# Mutating a minibinder against a Lahexavirus coil containing protein

Target, the coil containing protein from Lahexavirus: MSEVNMVSITVTQGLRERKVLRDRISRSINEGVFVSVVEGEAKRPASKAYRDLESLKATIQSSTDSVNGLINRYNAIVDALIASNASTTVTIAGVSMTVAAAIERRNSFEMSLNFLNAIQNQHNRCVTEVNTKQAVLDRAIESRILNNKTDSMDAAQVQQVSVDAKTVLDRESKPEVYDPMKNAENLKGLRSEAEAFMDELETQLNIVNATTMISVPA

Starting binder: SSFNKRILEIIKQKGLSGLVSDLERTQRQVMEQFDEIIAELEGKDEEEYRTYKKIKIDVDNIFMNAIEDLNNGGTFNSKEFLRESNRVLLGH

Backbone model:
């Protein structure tokens, strides 16, 4: 068992150091020398960047140790963040949950957006279908008026024929959007509630991350 | 280059989301674009080949940093994400 000095930092500081470590690891991998070619029994470096085998080996050792050390520290910080997120709680829209659960709610937010988009798409399609059916109905009303009026009628009599035709055909066939759960009616409110939940989630995570301490190697 | 500007436009249109699924989808699209240009340059222009390979790595790291922040309990900083994207794709 290896003994290491531990320091206490905020979750926010841990997230920042993790980002820095990822960047350093990437550069160290890209710039490092880990395997190389040598020639002859003397094992002369094939690359002219290295004077002798000893200097090549020292570079490979340094590159390898640097990457391993950075990865080990990166893993230690991530382990501390995971442990903290599993035990720290936040309250969002009156619901208490772990930070880990809140992260999952954010990561699965796409499902909520897909539901709202499906409501919108179905509503749009329904409005189009109602408009089409209404146009057909309007032509049927007009045809019924023409079949029932006569040249001897005054304006009041023709108006009554029109009212009667509309009344009968609307009763039989007037199309409408059916929205019993008020999904489309409430769509703006549903989008606003989803956005407010995500904004509160981000606010609460920022607060908790700034005040929660984790123990990481020095 | 016109390629780098097209990548930045994809990032501006699709990559400024605080959702891991959107970032991962945009990352895959962007990485595929890099793989195509790198494959075209291999054997034809060694200097450009190396340049685009380096840019690909830097852009991938920008996405990975954002995704890892979100998965570790952080939040998405769109201004920083865009600033770093501009630096890598268009220079300082």
């Amino acid at each position: 068992m290896s003994e290491v000095n531990m320091v206490s930092i905020t979750v926010t500081q841990g997230l920042r150091e993790r980002k820095v470590l990822r960047d350093r690891i990437s550069r160290s991998i890209n710039e490092g020398v880990f395997v190389s070619v040598v020639e002859g029994e003397a094992k002369r470096p094939a690359s002219k960047a290295y004077r002798d085998l000893e200097s090549l080996k020292a570079t490979i050792q340094s590159s390898t140790d640097s990457v391993n050390g950075l990865i080990n520290r990166y893993n230690a910080i991530v382990d501390a963040l995971i442990a903290s997120n599993a035990s720290t709680t936040v309250t969002i829209a009156g619901v208490s949950m772990t930070v880990a659960a809140a992260i999952e709610r954010r990561n699965s937010f796409e499902m909520s957006l897909n539901f709202l988009n499906a409501i919108q798409n179905q509503h749009n399609r329904c409005v189009t279908e109602v408009n089409t059916k209404q146009a057909v109905l309007d032509r049927a009303i007009e045809s019924r008026i023409l079949n029932n009026k006569t040249d001897s009628m005054d304006a009041a009599q023709v108006q009554q024929v029109s009212v009667d035709a509309k009344t009968v055909l609307d009763r039989e066939s007037k199309p409408e959007v059916y929205d019993p759960m008020k999904n489309a009616e409430n769509l703006k409110g549903l989008r606003s509630e989803a956005e407010a939940f995500m904004d509160e989630l981000e606010t609460q995570l920022n607060i908790v991350n700034a005040t929660t301490m984790i123990s990481v190697p020095a | 280059s016109s390629f780098n500007k097209r990548i930045l436009e994809i990032i501006k249109q699709k990559g400024l989301s605080g959702l891991v699924s959107d970032l991962e989808r945009t990352q895959r699209q962007v990485m595929e674009q890099f793989d195509e240009i790198i494959a075209e340059l291999e054997g034809k222009d060694e200097e450009e080949y190396r340049t685009y390979k380096k840019i690909k790595i830097d852009v991938d790291n920008i996405f990975m940093n954002a995704i890892e922040d979100l998965n570790n309990g952080g939040t998405f900083n769109s201004k920083e994400f865009l600033r770093e994207s501009n630096r890598v794709l268009l220079g300082h």

Nothing here was measured: the structures were predicted, and each reported effect rests on a computed assessment of the modelled interface.

## L70V

The L70V mutant ranked worse than the baseline, the best design so far, which at this point was the starting binder. L70, in the binder's third helix, had packed against target R106 and hydrogen-bonded to it through the backbone. Valine kept the hydrogen bond but lost the packing, and binder T75 lost its hydrogen bond to target N206. A shorter, β-branched side chain probably fitted this spot less well than leucine.

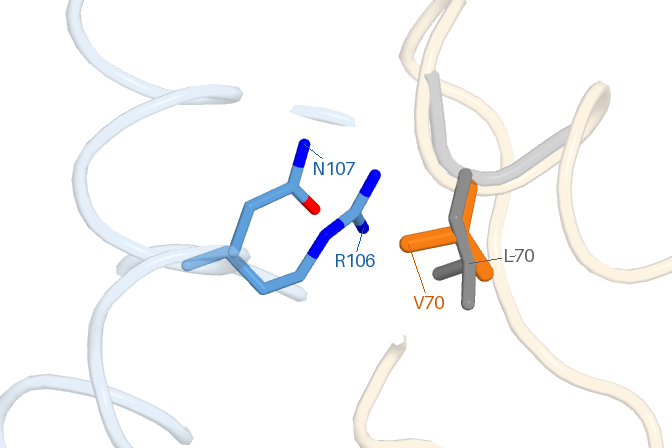
Close-up of L70V with target R106 and N107, showing the old side chain in gray, the new one in orange and the target's residues in blue. Only one of the repeated predictions is pictured each time, with dashes for its possible hydrogen bonds; the text counts only contacts that most of the models share.

## L70A

Alanine at the same binder position also ranked worse. The backbone hydrogen bond to target R106 survived, as it needs no particular side chain, but a methyl group did not reproduce leucine's packing. Elsewhere, binder N61 exchanged its hydrogen bond to target S26 for one to D23 and settled against R22. These new contacts apparently did not make up for what was lost.

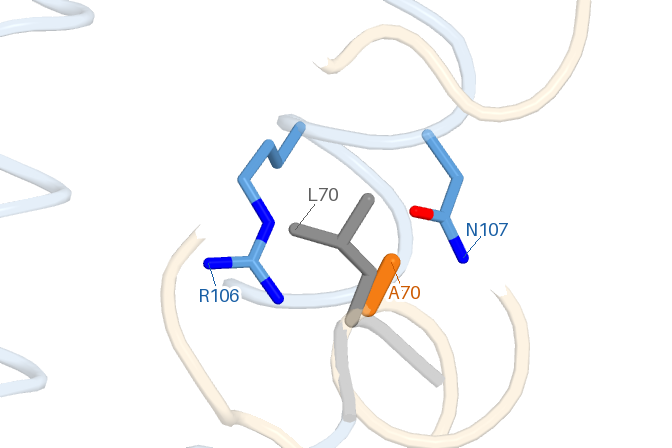
Close-up of L70A with target R106 and N107.

## L70R

With L70R, the design ranked far worse. Arginine kept both the packing and the backbone hydrogen bond to target R106, and it added a salt bridge to target E202. However, it also put a positive charge beside that of R106, while binder T75 lost its packing on target E202 and its hydrogen bond to N206. Repulsion and the disturbed loop contacts plausibly outweighed the new ion pair.

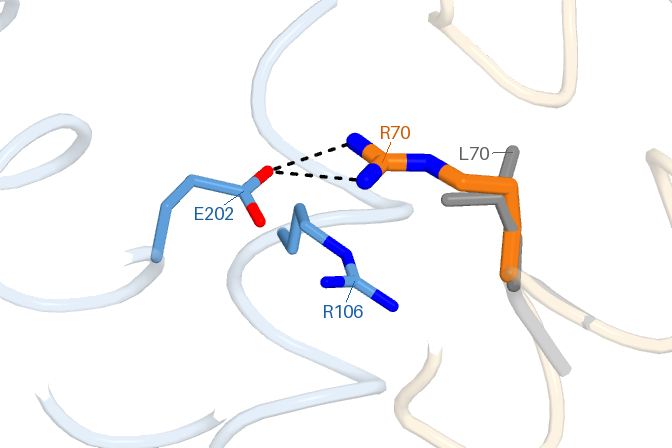
Close-up of L70R with target R106 and E202.

## D69Y

D69Y, one residue earlier in the binder's third helix, ranked worse than the baseline. Aspartate had formed a salt bridge with target R18, whereas tyrosine packed on target L15. Binder N65 gained a hydrogen bond to target R22 and binder T75 gained packing on target N206, but the salt bridge from binder E80 to target K19 disappeared. On this positively charged stretch of the target, charge pairing seemed to be worth more than extra packing.

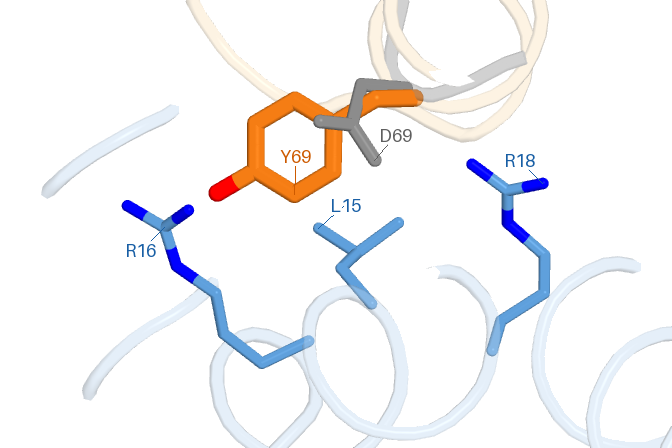
Close-up of D69Y with target L15, R16 and R18.

## N65T

Changing binder N65 to threonine gave a mutant that ranked far worse. From the third helix, N65 had packed against target K19 and R22, hydrogen-bonded to D23, and made a backbone hydrogen bond with R18. The mutant could not be placed reliably on the target, so there were no new contacts to interpret. Threonine is polar too, but it is shorter and branched, and it may have been unable to stand in for the amide.

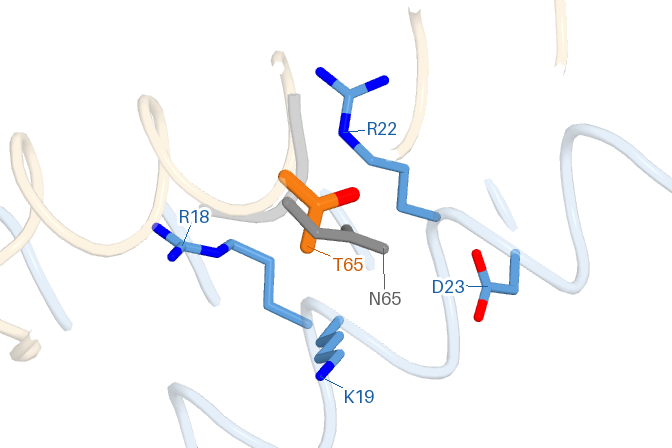
Close-up of N65T with target R18, K19, R22 and D23.

## N65F

The N65F mutant likewise ranked far worse. Again the prediction settled on no dependable arrangement of the complex. A phenyl ring is bulky and cannot donate the hydrogen bond that asparagine had offered target D23. Together with the threonine result, this suggested that the charged patch around target K19, R22 and D23 required both the size and the polar group of asparagine.

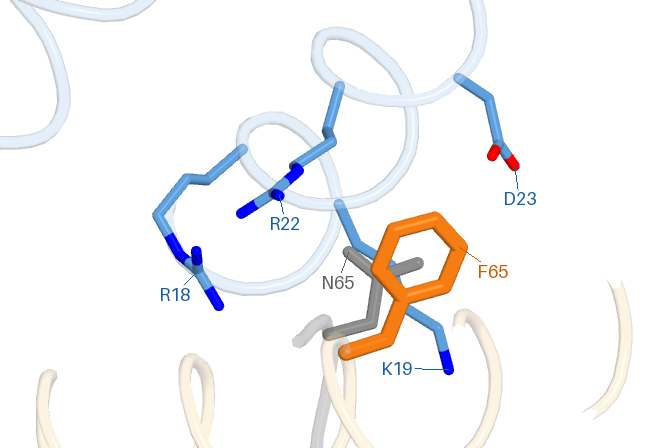
Close-up of N65F with target R18, K19, R22 and D23.

## E80K

Reversing a charge in the binder's fourth helix with E80K left the design ranking worse. Glutamate had formed a salt bridge with target K19, and the new lysine put a like charge near that same residue. No other contact changed, so the switch from attraction to repulsion was the likeliest cause.

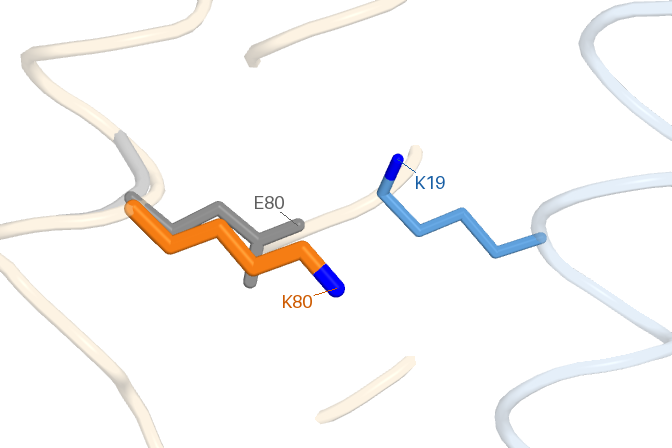
Close-up of E80K with target K19.

## R25W

R25W ranked about level with the baseline, which stayed in place. R25, in the binder's second helix, had made a salt bridge with target E110. Tryptophan found no lasting contact with the target, while binder T75 picked up packing on target N206. The salt bridge may have contributed little, as is common for ion pairs exposed to water, or the added packing may have masked its loss.

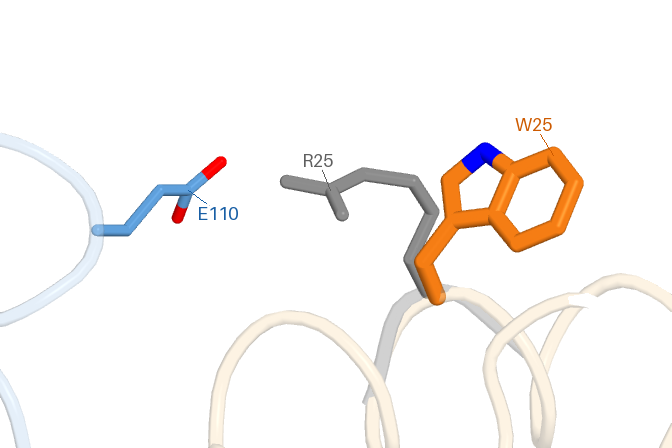
Close-up of R25W with target E110.

## L70F

Phenylalanine in place of binder L70 ranked worse. The ring preserved both the packing on target R106 and the backbone hydrogen bond, and the only contact lost was the packing of binder N65 on target R22. The contacts explained this result only partly. Since smaller, charged and aromatic replacements had all fallen short, leucine's particular shape probably mattered more than simply touching R106.

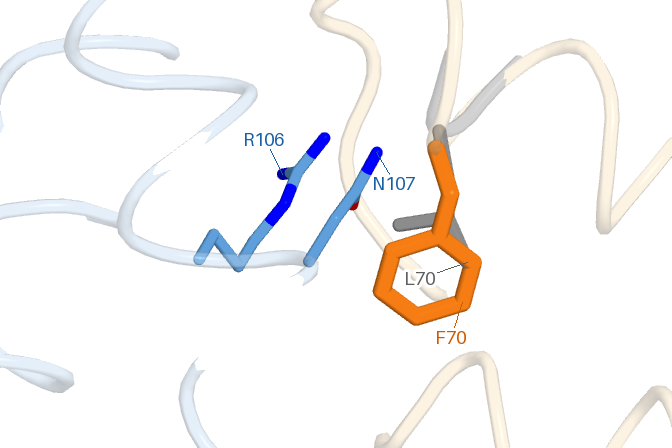
Close-up of L70F with target R106 and N107.

## V88A

The V88A mutant ranked better and became the new baseline. Position 88 lay in the binder's fourth helix, and neither valine nor alanine made a persistent contact with the target, so the contacts did not explain the gain. Alanine favors a helical backbone more than valine does, and it may have steadied the binder's own fold. Subsequent mutants all carried A88.

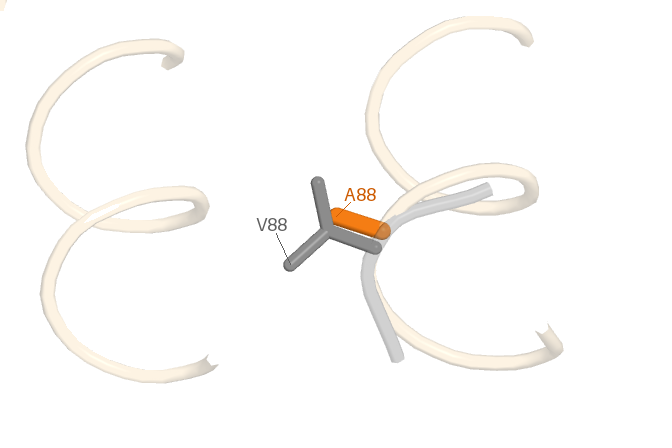
Close-up of V88A, with no target residue near enough to be drawn.

## D35S

D35S ranked much the same as the V88A baseline and was not kept. In the binder's second helix, neither the aspartate nor the serine engaged the target in any consistent way. Removing a negative charge that had no partner across the interface evidently mattered little.

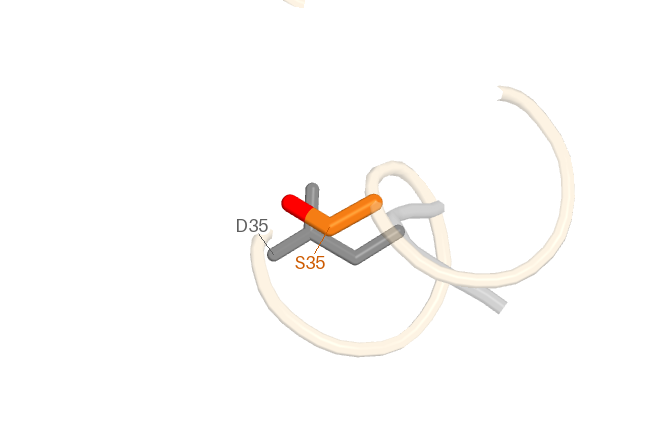
Close-up of D35S, with no target residue near enough to be drawn.

## G74L

Replacing binder G74 with leucine made the design rank far worse. This glycine, in the loop after the third helix, had formed a backbone hydrogen bond with target R106. With leucine, no trustworthy pose emerged. Glycine can adopt backbone angles that other residues resist, and it lets a loop lie close to a surface. A bulky side chain may have distorted the turn or crowded the target.

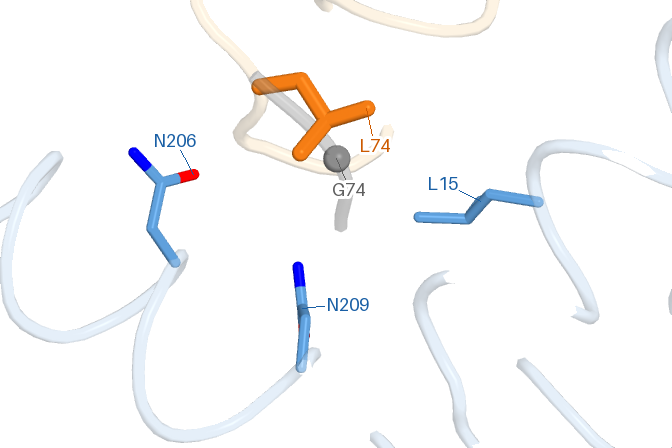
Close-up of G74L with target L15, N206 and N209.

## N61V

For N61V, in the binder's third helix, the ranking was worse than the baseline's. Asparagine had hydrogen-bonded to target S26. Valine, which has no polar group on its side chain, packed on target R22 instead. This polar part of the target seemed to prefer a hydrogen-bonding partner, although valine's modest helix propensity could also have contributed.

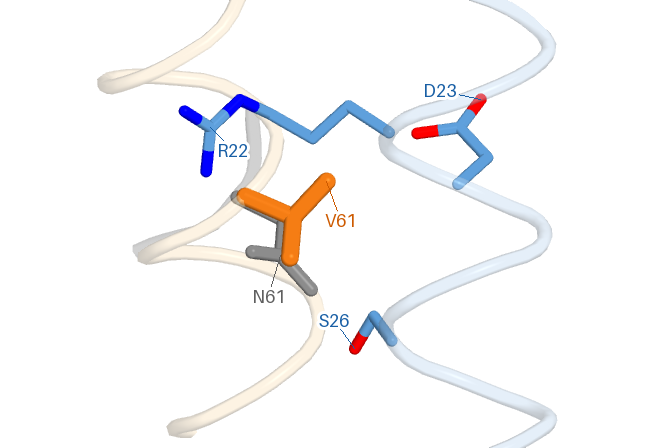
Close-up of N61V with target R22, D23 and S26.

## I57L

The I57L mutation ranked no better and no worse to any clear degree, and it was set aside. I57, a turn earlier than N61 in the binder's third helix, had only grazed target S26 and N30, and leucine made no regular contact at all. Exchanging hydrophobic residues of equal size at the fringe of the interface presumably left little to gain or lose.

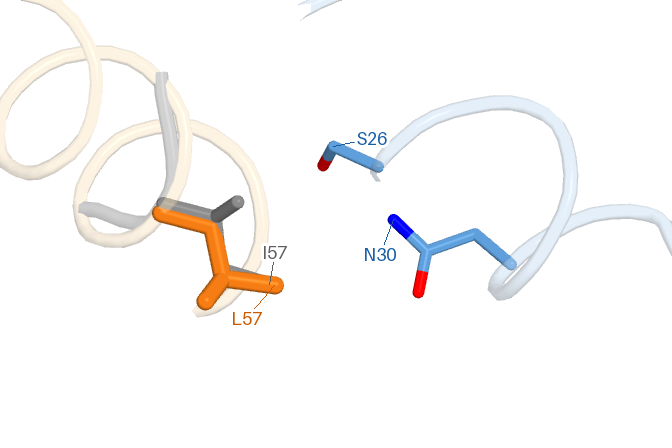
Close-up of I57L with target S26 and N30.

## N72L

With N72L, the design ranked better, and the mutation joined V88A in the baseline. Position 72, at the end of the binder's third helix, had contacted the target through a backbone hydrogen bond to N85. Leucine kept that bond and added packing against target V78. This part of the target, which also included L81 and I82, offered nonpolar surface that leucine probably covered more favorably than an amide could.

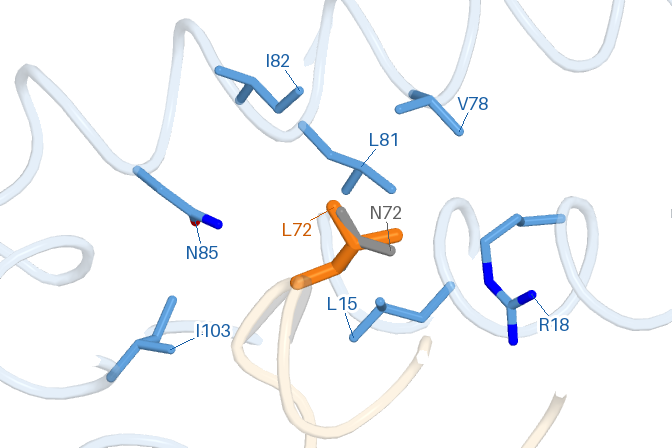
Close-up of N72L with target L15, R18, V78, L81, I82, N85 and I103.

## R25S

Serine at binder position 25 ranked about the same as the baseline, now V88A with N72L, and was not carried forward. The salt bridge to target E110 was lost, and serine put nothing in its place. This time no contact was gained elsewhere. With both a large aromatic and a small polar residue tolerated, the salt bridge appeared dispensable.

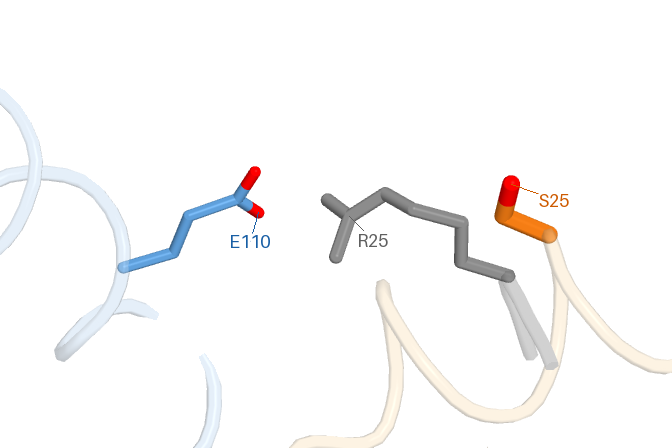
Close-up of R25S with target E110.

## T75Y

T75Y ranked roughly even with the baseline, so threonine stayed. In the binder's loop, T75 had packed on target E202 and N206 and hydrogen-bonded to N206. Tyrosine only brushed these residues and R106. Meanwhile, binder N61 gained packing on target R22 and a hydrogen bond to D23, and binder L72 gained packing on target L15. Those additions may have balanced the looser loop, so the result did not show that T75's contacts were unimportant.

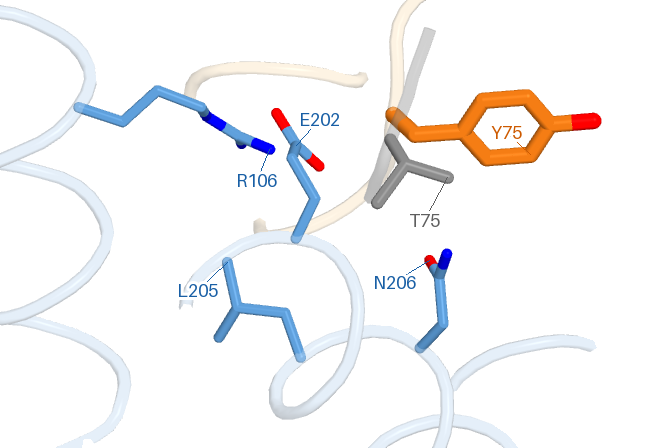
Close-up of T75Y with target R106, E202, L205 and N206.

## D69E

Lengthening binder D69 to glutamate left the ranking essentially unchanged, and the baseline was retained. Glutamate preserved the salt bridge with target R18 and also packed on target L15. Binder N61 gained a hydrogen bond to target D23, while binder T75 stopped packing on target N206. Set beside D69Y, which also reached L15 but gave up the charge, this suggested that the acidic group was what counted.

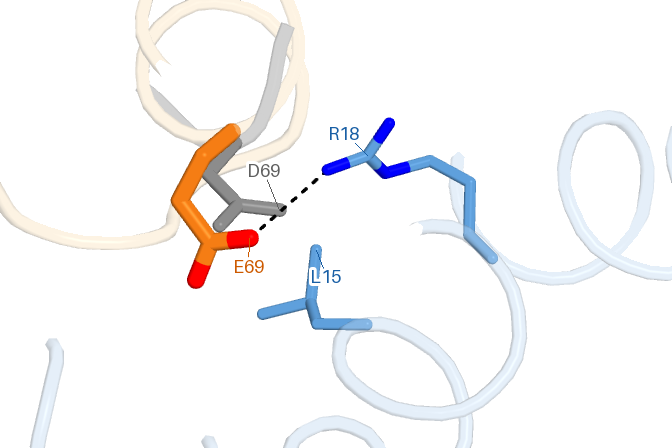
Close-up of D69E with target L15 and R18.

## The resulting design

The best design carried V88A and N72L. It ranked far better than the starting binder, and its interface was predicted with confidence.

Final binder: SSFNKRILEIIKQKGLSGLVSDLERTQRQVMEQFDEIIAELEGKDEEEYRTYKKIKIDVDNIFMNAIEDLNLGGTFNSKEFLRESNRALLGH

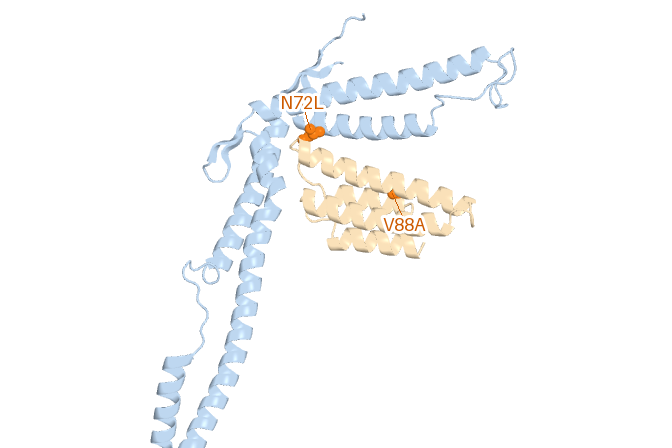
The whole final complex, with the target in pale blue, the binder in pale orange and the side chains that differ from the start as orange spheres.

## What the predictions favored for this target

The binder's third helix and the loop after it carried most of the modelled interface. Facing the target's basic R18, K19 and R22, the predictions favored acidic and polar side chains: asparagine at binder position 65, aspartate or glutamate at 69, and glutamate rather than lysine at 80. Asparagine was also preferred to valine at binder position 61, opposite target S26. Binder E68 paired with target R18 and R22, and binder E84 with target K19, although neither was tested by mutation.

Hydrophobic side chains were favored where their shape and surroundings suited them. Leucine at binder position 70, against target R106, outranked every replacement tried, and leucine at 72 improved on asparagine while reaching target V78. The loop met target N209 and R106 through the backbones of binder G73 and G74, and glycine was strongly preferred to leucine at 74. Away from the target, alanine was favored over valine at binder position 88, while positions 25, 35, 57 and 75 tolerated the substitutions tried.

The predictions argued against placing positive charge beside target K19 or R106, trading polar contacts on the basic patch for nonpolar packing, replacing binder N65, or adding bulk at binder G74.